# Reading a Minibinder Interface on an ABC Transporter ATPase, One Mutation at a Time

The target is an ABC transporter ATPase from a Flavobacteriales bacterium; the sequence below may be only one domain of it.

Target sequence: MLVDFNTISDESRLWVYGSESNLTNDQQAVISSKISEYLKTWDYHKNPLTASLIIKEDRFIIIALDDSEFGVGGCSIDSLQRIIQELEQELSISLLNRLNIFFRIDNMIRCVSTLKLSEHANNETLFYDLTIQKKNELSNWLKPIEEGWCANFIQ

Starting binder, a 75-residue minibinder: SLDEEIGKEAKILVKVIKYAQKHFTNKEKNKDLMREIIKVLKKLKKEADKKNKKLLKRIEEGIKMAEDFLAELNQ

This is the structural model for those sequences.
């Protein structure tokens, strides 16, 4: 069952994907349609799962699952992975590169590799922590590098 | 030199592998991360001077480390 993102439980499990490039309105429409169609069929042993989708800042695809009653199975996770891969191919975009780090500098989002982190950022630079796992972590996901996992790879 | 930059990047990638093994708990994200690291390390191996046996061995050790972690995650 697909619900509005503001209404899904704060304890919901998250999947976060960051696009290397800004997503156009047309790309966001394709992404939303394909993922929403999949989420509507999402179940566990014929029990419909409560899920939600939001695209933030023209960059971040966020999927939430309320798993308070039923856990998600490995087949559902594998199918989500395949949907993301199909979107990458259809739209010629990159969503699965976990070495990508996203910074907010001068109200703009920049994407750089972990390999080049020190060249583009310092401990005070705000980054989006895509390693968050629960909806309630979104309130603090944009943080200084010194407060996140990236601190270990700066200078 | 090119080999010095390759060595620096391979060292960073090995540190990322070790950090993920110790600190990242999400299996699906770790699998994606290991797949990307293996891809990058294999690219670095192709770019490295073929006569630089020490560098090539370090890259190959990094690849094996990431492949072993990925195999563990797939269990």
């Amino acid at each position: 069952m697909l619900v509005d993102f503001n209404t899904i439980s704060d304890e919901s499990r998250l999947w976060v994907y960051g696009s290397e490039s800004n997503l156009t309105n047309d790309q966001q429409a394709v992404i939303s349609s394909k993922i929403s169609e999949y989420l509507k069929t999402w179940d566990y042993h014929k029990n419909p799962l409560t899920a939600s989708l939001i695209i933030k800042e023209d960059r971040f695809i966020i999927i939430a699952l309320d798993d308070s009653e039923f856990g998600v199975g490995g087949c559902s996770i594998d199918s989500l992975q395949r949907i993301i891969q199909e979107l990458e191919q259809e739209l010629s975009i990159s969503l699965l590169n976990r070495l990508n780090i996203f910074f907010r500098i001068d109200n703009m989002i920049r994407c750089v590799s972990t390999l080049k982190l020190s060249e583009h950022a310092n401990n005070e630079t705000l980054f989006y922590d895509l390693t968050i796992q629960k909806k309630n972590e979104l309130s603090n996901w944009l943080k200084p590098i010194e407060e996140g996992w990236c601190a270990n790879f700066i200078q | 030199s090119l080999d010095e930059e390759i060595g620096k990047e391979a060292k960073i990638l090995v540190k990322v592998i070790k950090y993920a093994q110790k600190h990242f708990t999400n299996k699906e994200k770790n699998k994606d991360l290991m797949r990307e690291i293996i891809k990058v390390l294999k690219k670095l191996k192709k770019e490295a001077d073929k006569k630089n046996k020490k560098l090539l061995k370090r890259i190959e050790e990094g690849i094996k480390m990431a492949e072993d972690f990925l195999a563990e995650l797939n269990q």

Every structure and every outcome described here was computed, with binding effects judged from predicted models of the complex, and nothing was measured in a laboratory.

## The loop and the start of helix 2

The first round changed three binder residues together: N26->D + E28->M + D32->N. The combination is predicted to be advantageous, and it became the best design so far. N26 sits in the loop between the binder's first two helices, where it made only slight contact with the target's Q133; D26 forms a salt bridge with the target's R13. That partner had belonged to E28, at the start of helix 2. M28 gives up the charge pairing but packs on I77, D78 and Q81, where E28 had packed on I77 alone. One step further along the helix, N32 keeps the hydrogen bond to Q81 but loses D32's salt bridge with R98. A plausible reading is that D26 took over the charge pairing with R13, leaving position 28 free for a less polar side chain. The three changes were not separated, so none can claim the gain.

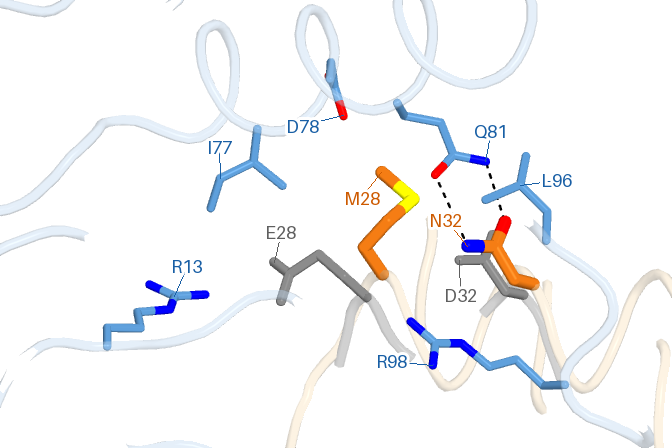
E28->M and D32->N on the binder, with the old side chains in gray, the new ones in orange, and target residues including R13, I77, D78, Q81 and R98 in blue. These views use one predicted model apiece and draw its polar contacts as dashes; the text follows the consensus of the predictions, so the two can differ.

The next round, E9->N + F24->R + M28->F, is predicted to be strongly damaging, so the best design so far stayed in place. E9, on helix 1, had packed on the target's L115 and paired with K116; N9 keeps only the packing. F24, in the loop, had packed on T131 and W149, while R24 finds no lasting partner. F28 still packs on I77 but loses D78 and Q81. Nearby, the binder's Y19 also lets go of N152 and F153. Losing an aromatic side chain beside W149 probably hurt, though three changes at once leave the blame shared.

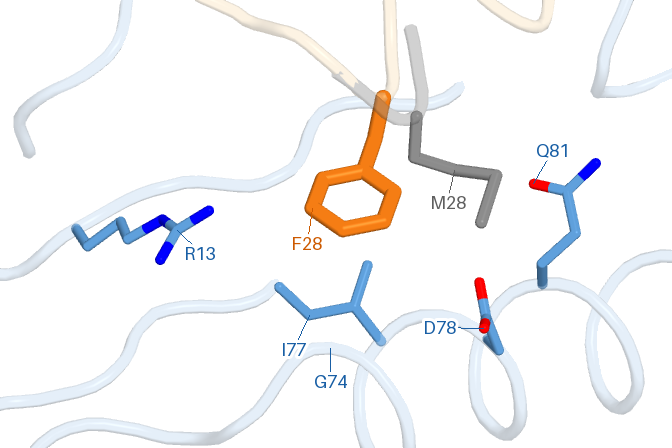
M28->F on the binder, beside target residues I77, D78 and Q81.

## The far part of helix 2

K46->R came alone, and by the model it is tolerated, with binding about the same. The best design so far was not replaced. Position 46 lies well along helix 2, and neither lysine nor arginine has a steady contact with the target there. Both are long and positively charged, so a small effect is unsurprising. The binder's E5 no longer sits close to the like-charged E119 of the target, but that shift made no clear difference.

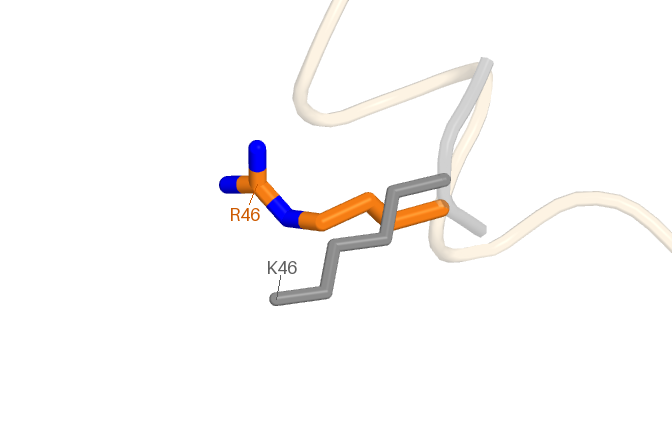
K46->R on the binder, with no target residue close enough to be drawn.

## The target-facing side of helix 2

The next round tried M28->A + N32->A + L33->Y, and the trio is expected to hurt binding badly. It was not carried forward. A28 makes only slight contact with I77, where M28 had reached I77, D78 and Q81. A32 no longer hydrogen-bonds to Q81. Y33 still packs on R98 but loses L99, which L33 had also covered. The binder's K29 and E36 dropped contacts with R98 and N97 as well. Alanine's short side chain likely accounts for some of the lost contact, but the share owed to each mutation is unknown.

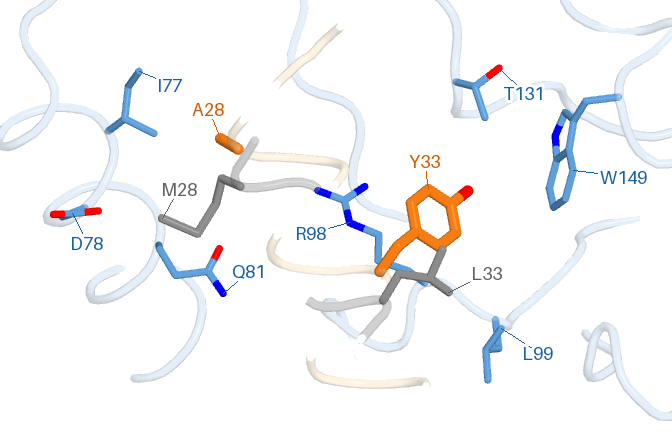
M28->A and L33->Y on the binder, near target residues I77, D78, Q81, R98 and L99.

## The middle of helix 1

V16->Y, tested alone, is less likely to bind, by the model, and the best design so far was kept. V16 packs on the target's F153. Y16 does much more on paper: it packs on L99, T114, W149 and F153, and its side chain hydrogen-bonds to the backbone of R98. The contacts therefore don't explain the loss. Tyrosine's much greater bulk may disturb the fit, but that is only an inference.

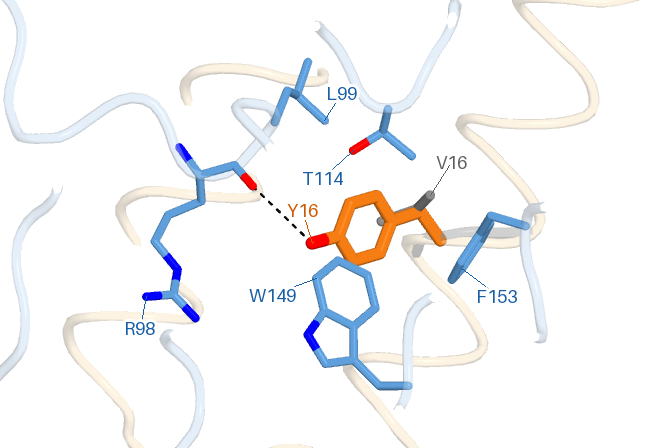
V16->Y on the binder, near target residues R98, L99, T114, W149 and F153.

At the same position, V16->P is predicted to destabilize the complex severely, and it was set aside. The model could not place the altered binder reliably, so there are no new contacts to interpret. Proline tends to disrupt a helix when placed in its middle, which is the likely problem here.

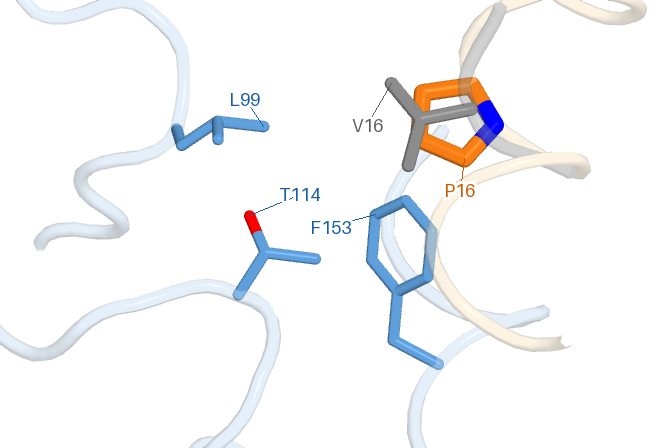
V16->P on the binder, near target residues L99, T114 and F153.

Proline returned in L13->V + V16->P + K29->D. This set is predicted to be damaging too, though less drastically than proline alone, and the best design so far remained unchanged. V13 still packs on L99 and L115, and P16 still packs on F153. On helix 2, K29 had packed on R98 despite their like charges and hydrogen-bonded to the backbone of I132; D29 instead forms a salt bridge with R98. Elsewhere, E5 lost its salt bridge with K116 and Y19 lost its packing on N152. The proline remains a reasonable suspect, but the round can't show whether D29 helped or hurt.

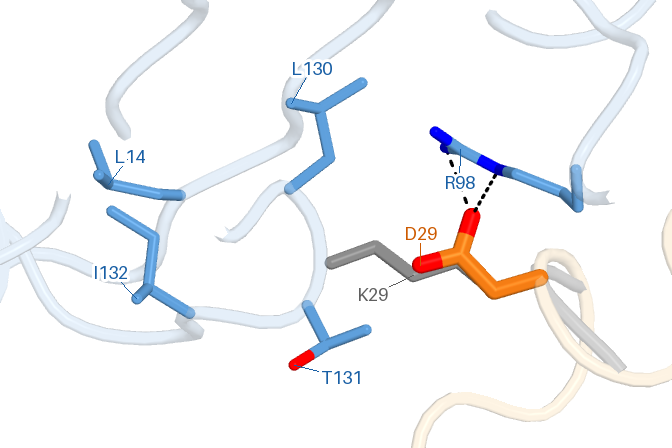
K29->D on the binder, near target residues R98, L130, T131 and I132.

## Helix 2 against the loop around L99

L33->I + R35->H + E36->D followed, and the combination is expected to hurt binding strongly. It was not adopted. I33 packs on R98 and L99 just as L33 did. R35 had touched Q81 only lightly, and H35 has no steady contact. The clearest change is at position 36: E36 hydrogen-bonded to N97 and packed on N97 and L99, whereas D36 keeps only L99. Aspartate carries the same charge on a shorter side chain, which may explain the lost reach to N97. The larger verdict still belongs to all three mutations.

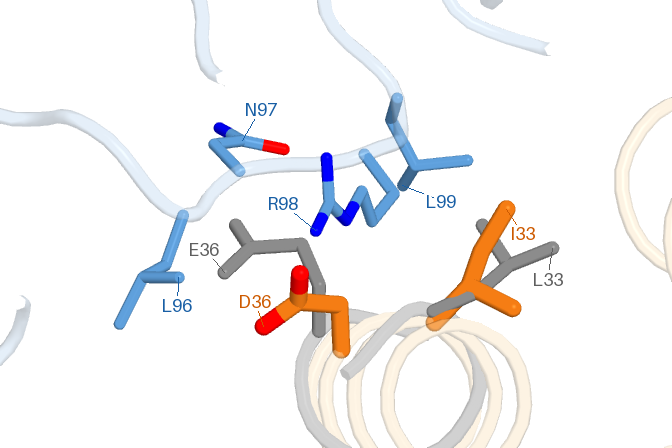
L33->I and E36->D on the binder, near target residues L96, N97, R98 and L99.

## Helix 1 between L99 and L115

L13->F was a single change, predicted to be strongly damaging, and the best design so far held its place. L13 packs on both L99 and L115 of the target. With phenylalanine there, the model gave no dependable placement of the binder. Both residues are nonpolar, so the added size is the likelier difficulty.

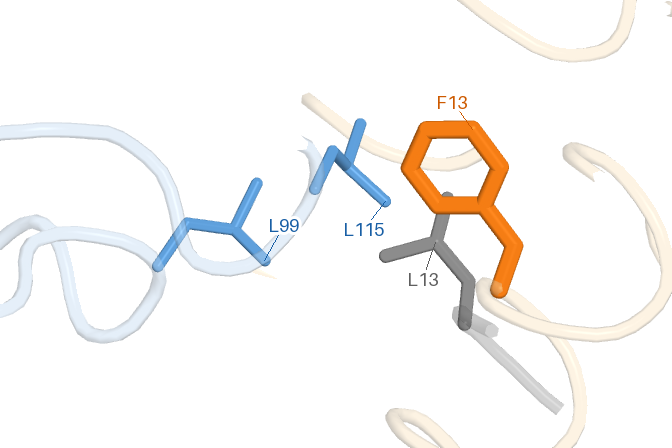
L13->F on the binder, beside target residues L99 and L115.

## Both helices around R98 and L99

The next round joined I12->P + L33->F + R35->E. It is much less likely to bind, by the model, and was dropped. Before the change, I12 packed on L115, L33 packed on R98 and L99, and R35 lightly touched Q81. Afterward the predicted position was too uncertain to read. A proline within helix 1 is a likely contributor, but its effect can't be separated from the changes on helix 2.

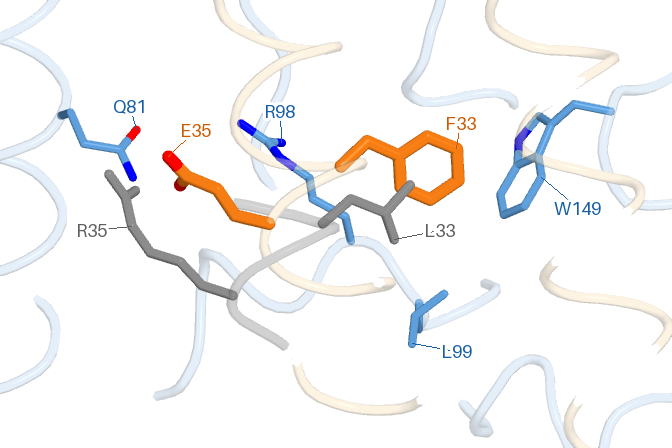
L33->F and R35->E on the binder, near target residues Q81, R98, L99 and W149.

With N32->S + L33->N + R35->L, the complex is predicted to be greatly destabilized, so the best design so far again stood. N32 had hydrogen-bonded to Q81, and L33 had covered R98 and L99. No trustworthy arrangement emerged for the replacements. Putting polar asparagine where leucine packs on L99 is probably unfavorable, although the other two mutations may also matter.

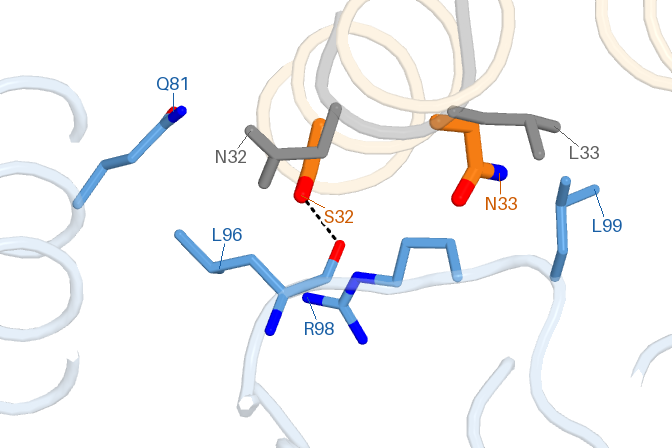
N32->S and L33->N on the binder, near target residues Q81, L96, R98 and L99.

## Charge on helix 1, contact on helix 2

E9->F + M28->T + N32->T is also predicted to be strongly damaging, and it was not kept. Many local contacts survived: F9 packs on L115, T28 packs on I77 and Q81 and hydrogen-bonds to D78, and T32 keeps the hydrogen bond to Q81 while packing on L96 and R98. But E9's salt bridge with K116 is gone, as are E5's with K116 and D26's with R13, and Y19 no longer packs on F153. Phenylalanine cannot replace glutamate's charge beside K116, which may be part of the cost.

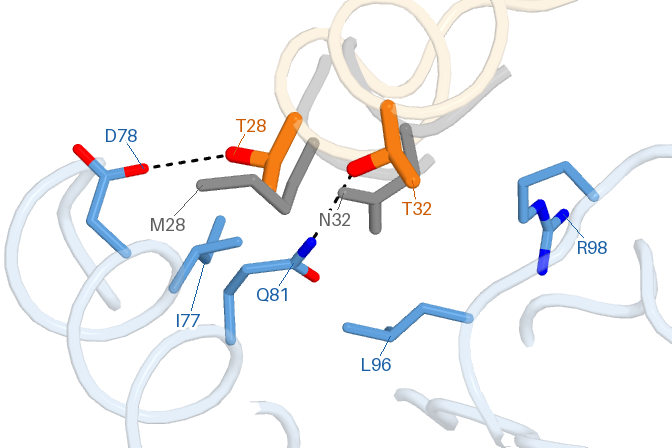
M28->T and N32->T on the binder, near target residues I77, D78, Q81, L96 and R98.

## The loop and the middle of helix 2

T25->K + E36->I + I37->W came next, and the model expects a large loss of binding. The best design so far was retained. T25, in the loop, had hydrogen-bonded to Q133; E36 had hydrogen-bonded to N97 and packed on N97 and L99; I37 had packed on L99. The new complex could not be modelled with any assurance. Isoleucine's side chain cannot hydrogen-bond to N97 as glutamate's did, a plausible weakness among three untested separately.

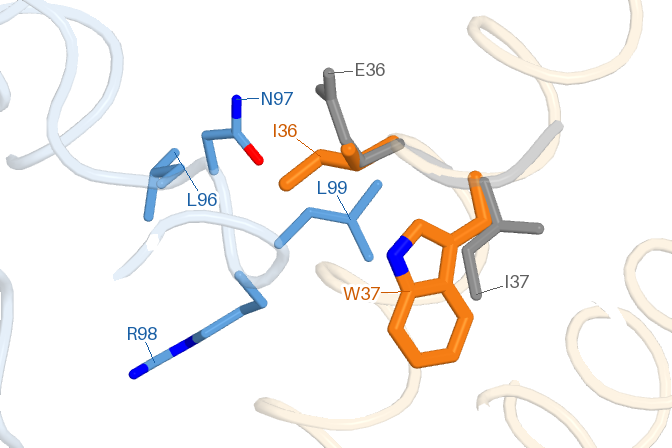
E36->I and I37->W, laid onto the earlier design's pose, near target residues L96, N97, R98 and L99.

## Positions 28 and 29

The round M28->E + R35->E + K51->G is predicted to be damaging, and it was left behind. E28 packs on I77 and Q81 but not D78, and D26 loses its salt bridge with R13. E35 has no steady contact, and position 51 had none before or after. A charged side chain is probably a poorer match than methionine for nonpolar I77, but the round doesn't isolate that effect.

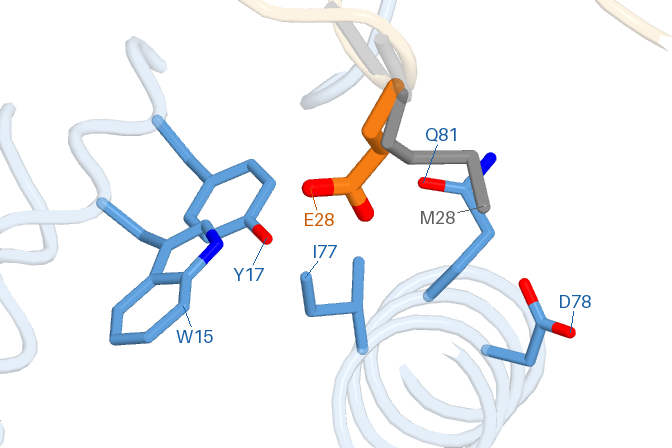
M28->E on the binder, near target residues W15, I77, D78 and Q81.

K29->Y, a single mutation, is predicted to stabilize the complex and became the best design so far. K29 had packed on R98 with like charges close together, and its side chain had hydrogen-bonded to the backbone of I132. Y29 gives up that bond and packs on R98 and T131. Removing a positive charge near R98 while keeping a broad surface to pack against it is a likely reason for the gain.

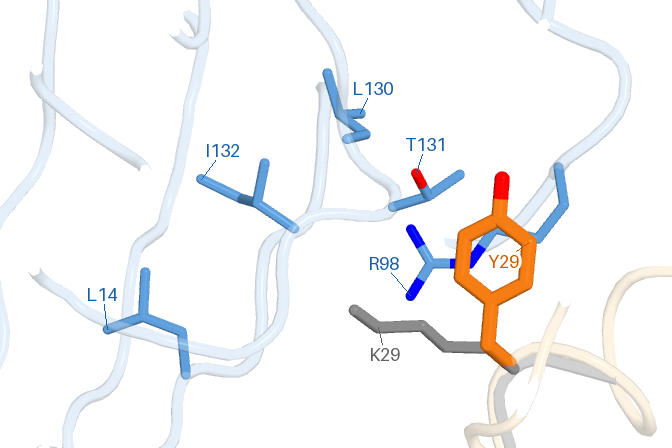
K29->Y on the binder, near target residues R98, L130, T131 and I132.

## Helix 1 beside F153

V16->S was then tried in the design carrying Y29. It is predicted to be neutral, so the best design so far was left as it was. S16 still packs on F153 despite being smaller and more polar. The neighboring K15 gains a side-chain hydrogen bond to the backbone of N152, while D26 loses its salt bridge with R13. These shifts may offset each other.

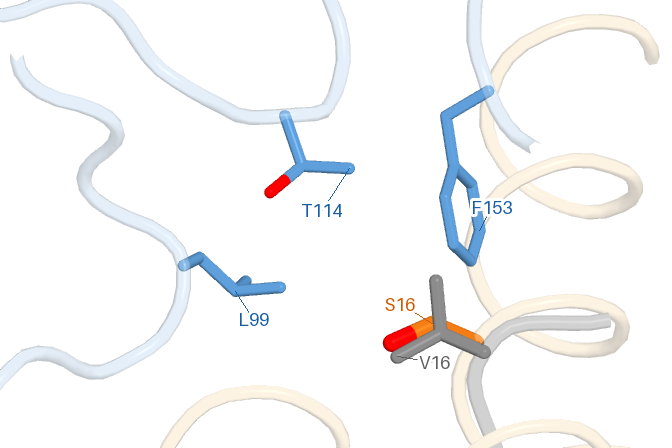
V16->S on the binder, near target residues L99, T114 and F153.

## The whole interface

The overall best design carries N26->D + E28->M + K29->Y + D32->N, and is predicted to be far better than the starting binder.

Final binder sequence: SLDEEIGKEAKILVKVIKYAQKHFTDKMYNKNLMREIIKVLKKLKKEADKKNKKLLKRIEEGIKMAEDFLAELNQ

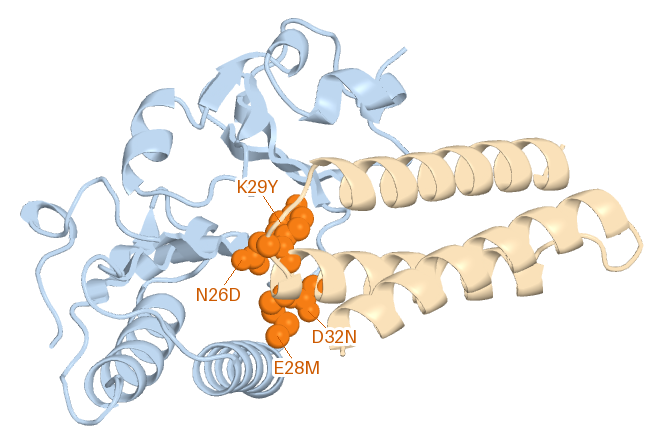
The whole final complex, with the target in pale blue, the binder in pale orange, and the side chains that differ from the start as orange spheres.

## What this target wants from a binder

The predictions favor two helices that share the work. On helix 1, I12 and L13 supply nonpolar packing against L115, with L13 also covering L99. Phenylalanine at 13 was strongly disfavored on its own. E5 and E9 offer negative charge to K116, and both replacements tried at 9 came in damaging combinations. Position 16 seems to suit a small side chain beside F153: valine and serine scored alike, tyrosine was worse despite more contacts, and proline should be avoided. Y19 packs on W149, N152 and F153, but was never changed.

In the loop, F24 provides aromatic packing near W149, and T25 a hydrogen bond to Q133. D26 can pair with R13, though the neutral result with S16 suggests that this salt bridge is not always essential.

On helix 2, the clearest single lesson is at 29, where tyrosine is favored over lysine beside R98. Methionine at 28 and asparagine at 32 belong to the favored set, covering I77, D78 and Q81. Leucine at 33, glutamate at 36 and isoleucine at 37 serve the region around N97, R98 and L99. Every replacement tried at these five positions after the first round came in a damaging combination, so keeping them is prudent, but their separate contributions remain uncertain. Position 46, away from the target, accepts either lysine or arginine.

Above all, the predictions favor matching size and charge to each neighbor over simply adding contacts.